User: What is the target, and where does the binder sit on it?

Advisor: It is a LysR family transcriptional regulator from Exiguobacterium, possibly a single domain of it. The site is mostly helical, with hydrophobic side chains among charged ones. All structures and outcomes here are model predictions, untested by experiment.

User: The target sequence is MDIRQLRFFTTIVDHAYDLTRASKHLQISQPALSQLVREFEELEQVELFQRHHGRLTGLTDAGQQFYQN

The starting design, a 92-residue minibinder, is MSEEERERAEAKRLRLRVKTTIELLRILAKQDEPKEPRAREAFRKLMELIDEAERLLRRGELSREGAEEILREADRLFDRFEREIERERAAQ

Here is the predicted structure of the unmutated complex.
């Protein structure tokens, strides 16, 4: 994951995993942001976000390590 | 998994990398509104590359070598854009 992907990742964390708020900040639609998150996880072959009923609820253990680095 | 299946998976992964990269760079670049001619030119060149990469992806015409070249060019053009934006802001 490069520095630009890391900035994107931290933006989601900074908005409390609320993709609606994060997407407004980033000036893209929420479905586009949601798809981009899934695409990042597929590229890295790791789950970074916990989900409940399709909504992001927090970080996985791997996500917490990426956030703290 | 067969050799052919592995090659298809790698090509799909590379196309996904191009797709996500250009989407991210477009998002980040649009956070900065260039005002001066140098920054606007850098933005234009970056957007032209992103638009071309999108067309190639939609048409299924992106080779492995083309994808790698696009990734290198996108990185170079985005770094140039960031430098021009910083110069513009320092002058204001």
């Amino acid at each position: 994951m490069d520095i630009r992907q890391l900035r994107f990742f931290t933006t989601i964390v900074d908005h409390a995993y609320d993709l609606t708020r994060a997407s407004k900040h980033l000036q893209i639609s929420q479905p586009a942001l949601s798809q981009l998150v899934r695409e990042f996880e597929e590229l890295e072959q790791v789950e970074l976000f916990q989900r409940h009923h399709g909504r992001l609820t927090g970080l996985t253990d791997a996500g917490q390590q990426f956030y703290q680095n | 998994m067969s050799e052919e299946e592995r090659e298809r998976a790698e090509a799909k992964r590379l196309r996904l990398r191009v797709k996500t990269t250009i989407e991210l760079l477009r998002i980040l670049a649009k956070q900065d509104e260039p005002k001066e001619p140098r920054a606007r030119e850098a933005f234009r060149k970056l957007m032209e590359l992103i638009d071309e990469a999108e067309r190639l992806l939609r048409r299924g015409e992106l080779s492995r070598e083309g994808a790698e070249e696009i990734l290198r060019e996108a990185d170079r053009l985005f770094d140039r854009f960031e430098r021009e934006i910083e110069r513009e802001r320092a002058a204001q």

What does the replacement Leu25His do in the binder?

Advisor: Predicted affinity rises. Leu25 only grazes the target's Arg4, whereas histidine rests against it. A flat, polar ring probably suits arginine's guanidinium group better than leucine does. This mutant becomes the template, the design on which further replacements are made.

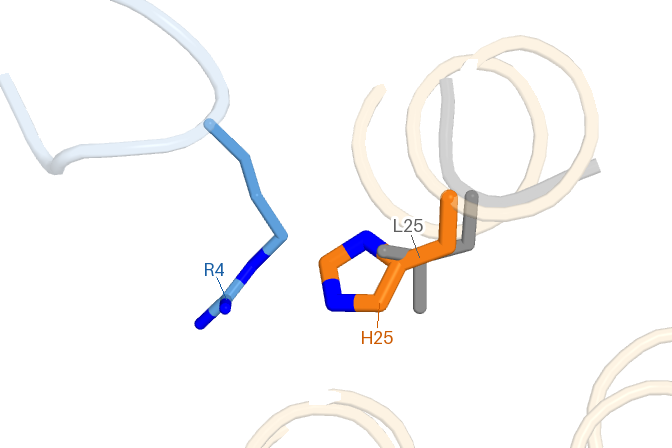
Leu25His beside the target's Arg4, with the old side chain in gray, the new one in orange and target residues in blue. Only one of the repeated predictions is pictured each time, with dashes for its possible hydrogen bonds; some don't hold up in repeat predictions, and the text doesn't count them.

User: What about Arg13Lys?

Advisor: Computed binding holds steady. Arg13, on the binder's first helix, brushes the target's Leu43 and Gln45, and lysine lies against Leu43. Both are long, flexible and positive, which may make them interchangeable here. The template keeps arginine.

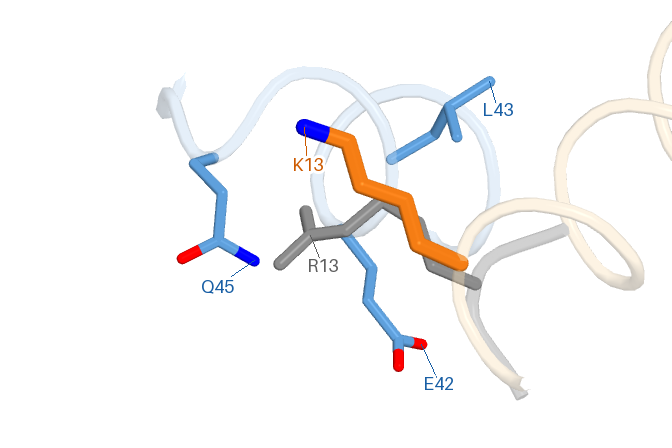
Arg13Lys with the target's Glu42, Leu43 and Gln45.

User: And Glu23Leu?

Advisor: The modelled interaction gets weaker, so Glu23 stays. Either side chain touches the target's Leu36. The binder gains contacts from Leu24 to Leu36 and from Lys30 to Gln27, but its Thr20 loses Leu36 and Glu39, and its Leu28 loses Arg4. Pairing leucine with leucine may cost more in the surrounding fit than it returns.

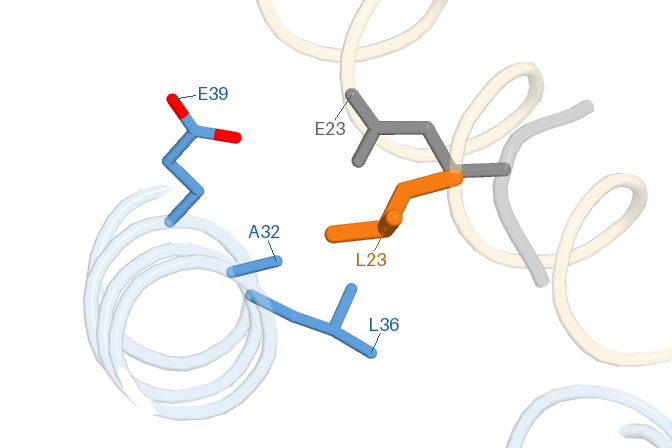
Glu23Leu with the target's Ala32, Leu36 and Glu39.

User: How does Leu24Asp fare?

Advisor: Predicted affinity falls sharply, and the template is unchanged. Leu24 nestles among the target's Arg4, Gln5 and Phe8. The aspartate mutant has no reliably predicted placement, so its contacts are unknown. Burying a short, charged side chain beside Phe8 is probably costly, even with an arginine nearby.

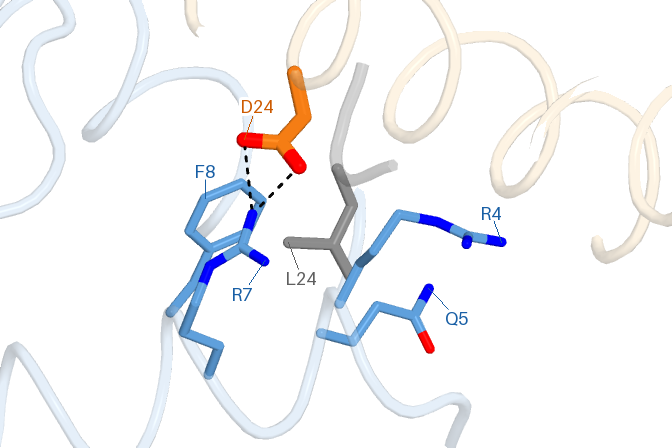
Leu24Asp with the target's Arg4, Gln5, Arg7 and Phe8.

User: What happens with Thr20Val?

Advisor: Computed binding goes up, and Val20 joins His25 in the template. Threonine touches the target's Leu36, Glu39 and Leu43, while valine trades Leu36 for Phe40. The binder's Ile27 also reaches Phe8, though its Leu24 loses Arg4. Valine has threonine's shape with a methyl in place of the hydroxyl, which likely suits this mostly hydrophobic patch.

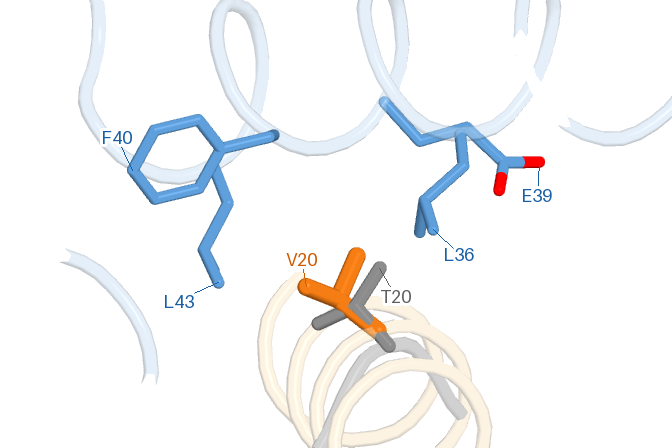
Thr20Val with the target's Leu36, Glu39, Phe40 and Leu43.

User: What does Leu28Phe do?

Advisor: The modelled interaction gets stronger. Leu28 lies against the target's Arg4 and Arg7, and phenylalanine keeps both while adding Phe8. An aromatic ring can pair with arginines and other rings, which plausibly outweighs the contacts lost from the binder's Val20 to Phe40, Ile27 to Phe8 and Gln31 to Leu26. Phe28 is carried forward.

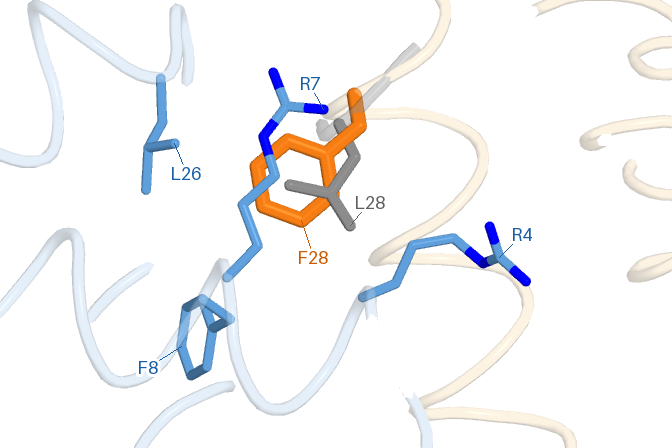
Leu28Phe with the target's Arg4, Arg7, Phe8 and Leu26.

User: How about Arg17Lys?

Advisor: Predicted affinity stays about level, and Arg17 remains. Both side chains lean on the target's Leu43, presumably through their hydrocarbon stems. The binder's Arg13 loses touch with Gln45 at no evident cost.

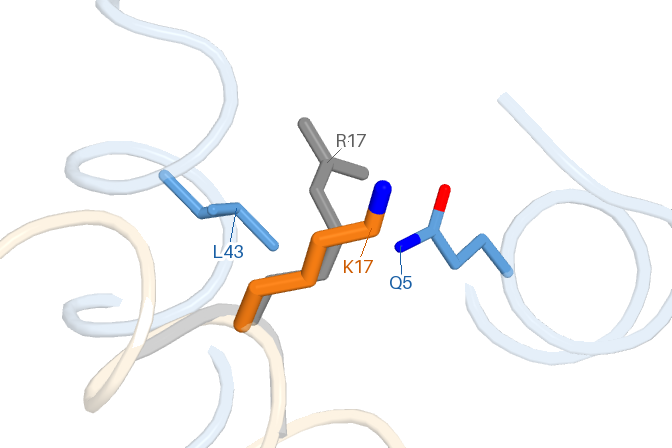
Arg17Lys with the target's Gln5 and Leu43.

User: And Arg80Glu?

Advisor: Computed binding goes down, so the template keeps Arg80. Neither residue, on the binder's third helix, has a lasting contact with the target. Elsewhere, the binder's Phe28 loses Arg7 and Phe8, while its Arg13 settles against Leu43 and its Lys30 meets Gln27, hydrogen bonding to that backbone. The charge reversal may act indirectly, but the contacts don't show how.

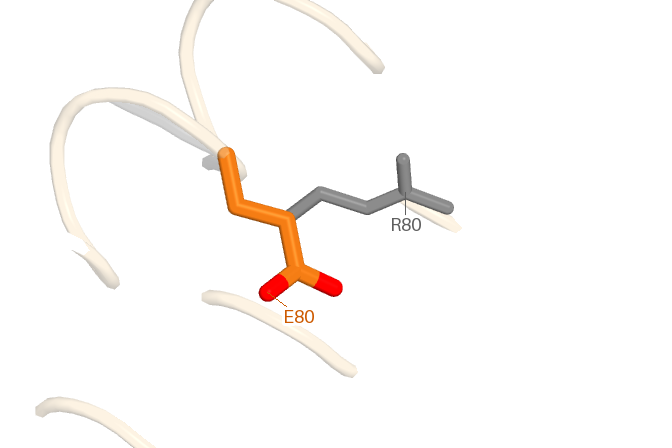
Arg80Glu, with the old binder laid onto the new pose and no target residue close enough to draw.

User: What comes of Arg13Gln?

Advisor: The modelled interaction is essentially unchanged. In this template, Arg13 hydrogen bonds to the backbone of the target's Leu43 and touches Gln45. Glutamine keeps just the hydrogen bond, suggesting that positive charge is dispensable here. The replacement is not adopted.

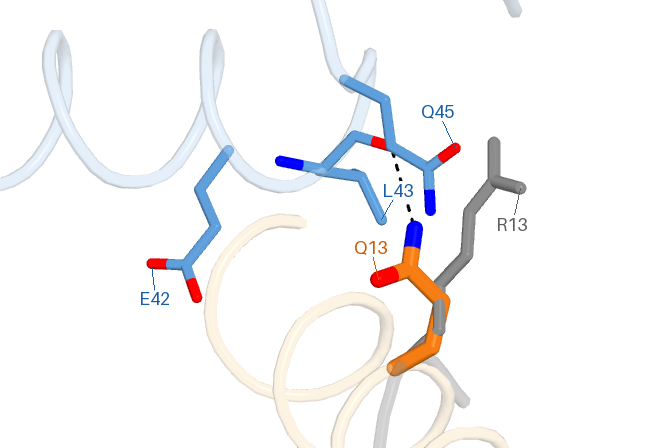
Arg13Gln with the target's Glu42, Leu43 and Gln45.

User: What about Leu24Tyr?

Advisor: Predicted affinity falls steeply, and Leu24 stays. Tyrosine keeps leucine's contacts with the target's Gln5 and Phe8 and adds Arg4. The binder's Phe28 gains Leu26, but its Gln31 loses a hydrogen bond to the backbone of the target's His25. These changes hardly explain so large a drop. Tyrosine may be too bulky or polar for a spot that also disfavors aspartate.

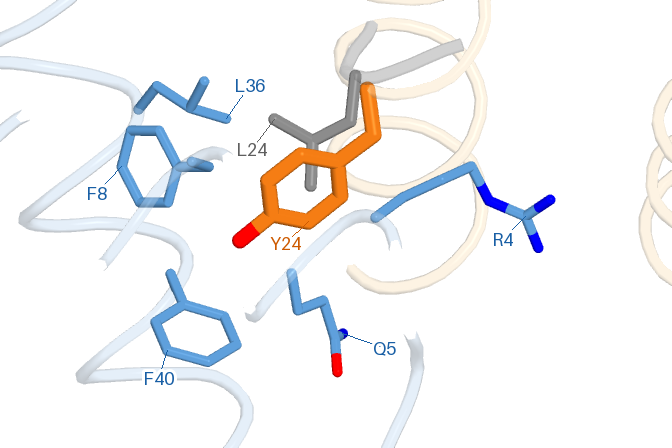
Leu24Tyr with the target's Arg4, Gln5, Phe8, Leu36 and Phe40.

User: What is the effect of Glu33Gln?

Advisor: Computed binding hardly moves. The position lies in a binder loop, and neither side chain engages the target consistently, so its charge seems to matter little. The template retains Glu33.

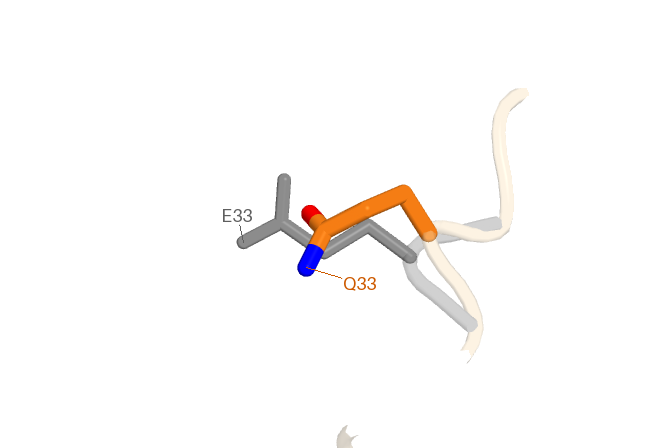
Glu33Gln, with no target residue close enough to draw.

User: And Leu16His?

Advisor: The modelled interaction weakens, leaving Leu16 in place. Like leucine, histidine touches the target's Glu39, Glu42 and Leu43, and it adds a hydrogen bond to the Glu39 backbone. However, the binder's Arg13 loses its Leu43 hydrogen bond and its Gln45 contact, and its Val20 loses Leu36. The new bond apparently fails to make up for a poorer fit on either side.

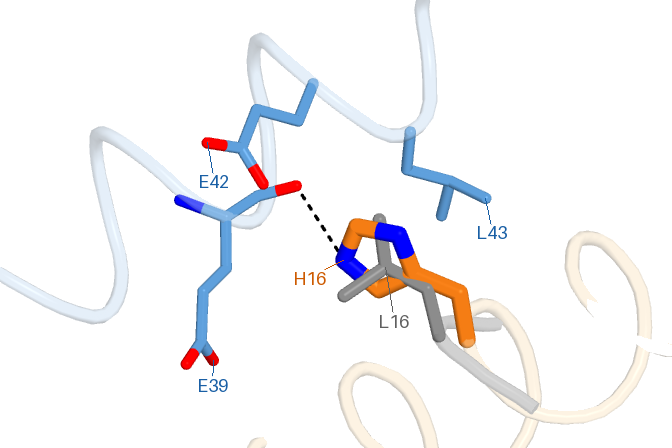
Leu16His with the target's Glu39, Glu42 and Leu43.

User: How does His25Tyr compare in the binder?

Advisor: Predicted affinity falls. In this template, the binder's His25 both rests on the target's Arg4 and hydrogen bonds to it, whereas tyrosine only rests there. Arg4 also loses its salt bridge with the binder's Asp75 and gains one with Glu82. Since leucine does worse too, histidine's compact, hydrogen-bonding ring may be what counts. It stays in the template.

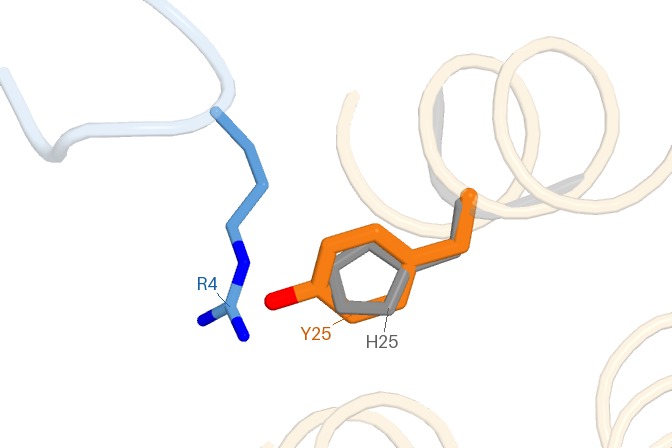
His25Tyr with the target's Arg4.

User: What does Arg13Trp do?

Advisor: Computed binding goes down a long way, so Arg13 is kept. Tryptophan gives up arginine's hold on the target's Leu43 and Gln45 and finds no stable partner. The binder shifts position, and its Phe28 loses Arg4. With lysine and glutamine both tolerated, the likely trouble is the rigid, bulky ring.

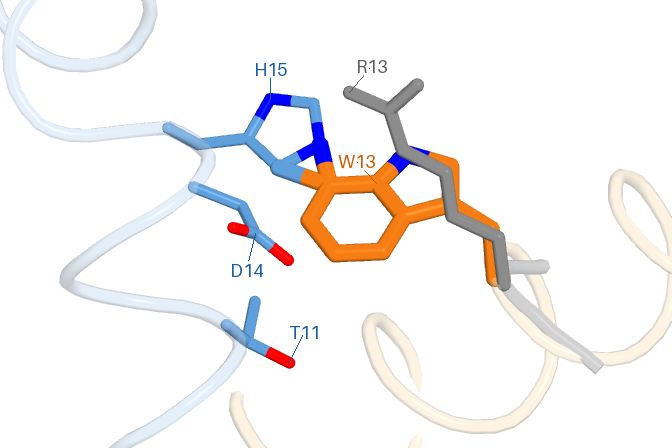
Arg13Trp, with the old binder laid onto the new pose, and the target's Thr11, Asp14 and His15.

User: What about Lys12Arg?

Advisor: Predicted affinity is much the same. Both side chains merely skim the target's Glu42, and the charge is conserved, so little changes at this edge of the interface. The template keeps Lys12.

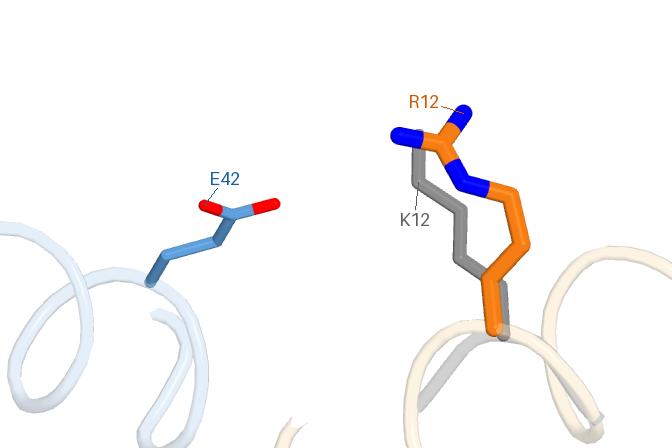
Lys12Arg with the target's Glu42.

User: And Leu24Lys?

Advisor: The modelled interaction gets far weaker, and Leu24 is retained. Lysine keeps the target's Phe8 but loses Gln5, and the binder sits differently. Its Val20 gains Phe40 and its Phe78 gains Gln5, but its His25 comes off Arg4, Phe28 comes off Phe8, and the salt bridge from Asp75 to Arg4 breaks. Taken with aspartate and tyrosine, this suggests a snug, nonpolar spot that suits leucine.

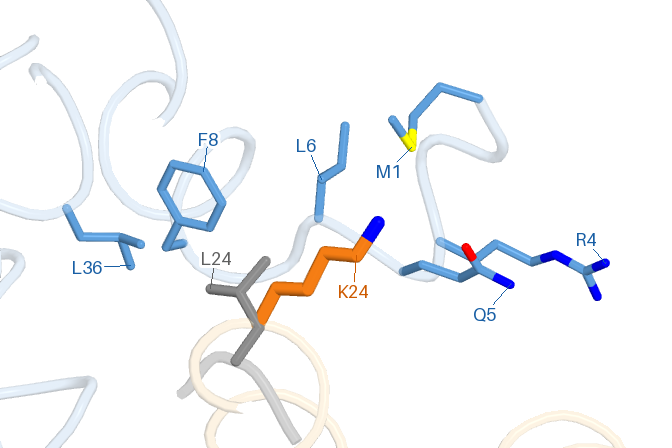
Leu24Lys with the target's Met1, Arg4, Gln5, Leu6, Phe8 and Leu36.

User: Which design comes out best overall?

Advisor: The template carrying Thr20Val, Leu25His and Leu28Phe. Its predicted affinity is far above the starting design's, and its interface is modelled with confidence.

Its sequence is MSEEERERAEAKRLRLRVKVTIELHRIFAKQDEPKEPRAREAFRKLMELIDEAERLLRRGELSREGAEEILREADRLFDRFEREIERERAAQ

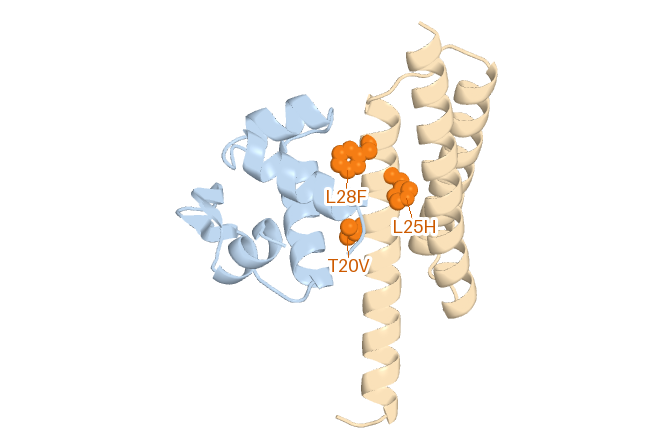
The whole final complex, with the target in pale blue, the binder in pale orange and the side chains that differ from the start as orange spheres.

User: So what does this target want from a binder?

Advisor: The predictions favor a binder that covers two patches. At the target's Arg4, Gln5, Arg7 and Phe8, they favor leucine at binder position 24, a hydrogen-bonding histidine at 25 and an aromatic ring at 28. The binder's Asp75 and Asp79 form salt bridges with Arg4, and its Phe78 lies against it, though none of these is varied.

At the target's Leu36, Glu39 and Leu43, they favor aliphatic side chains, with leucine at binder position 16 and valine at 20, alongside a salt bridge from the binder's Lys19 to Glu39. Position 13 accepts arginine, lysine or glutamine, and conservative replacements at 12, 17 and 33 make little difference.

The largest predicted losses come from charge or a bulky polar ring at binder position 24 and from tryptophan at 13. The predictions also disfavor histidine at 16, leucine at 23, tyrosine at 25 and glutamate at 80, even though that position has no steady hold on the target.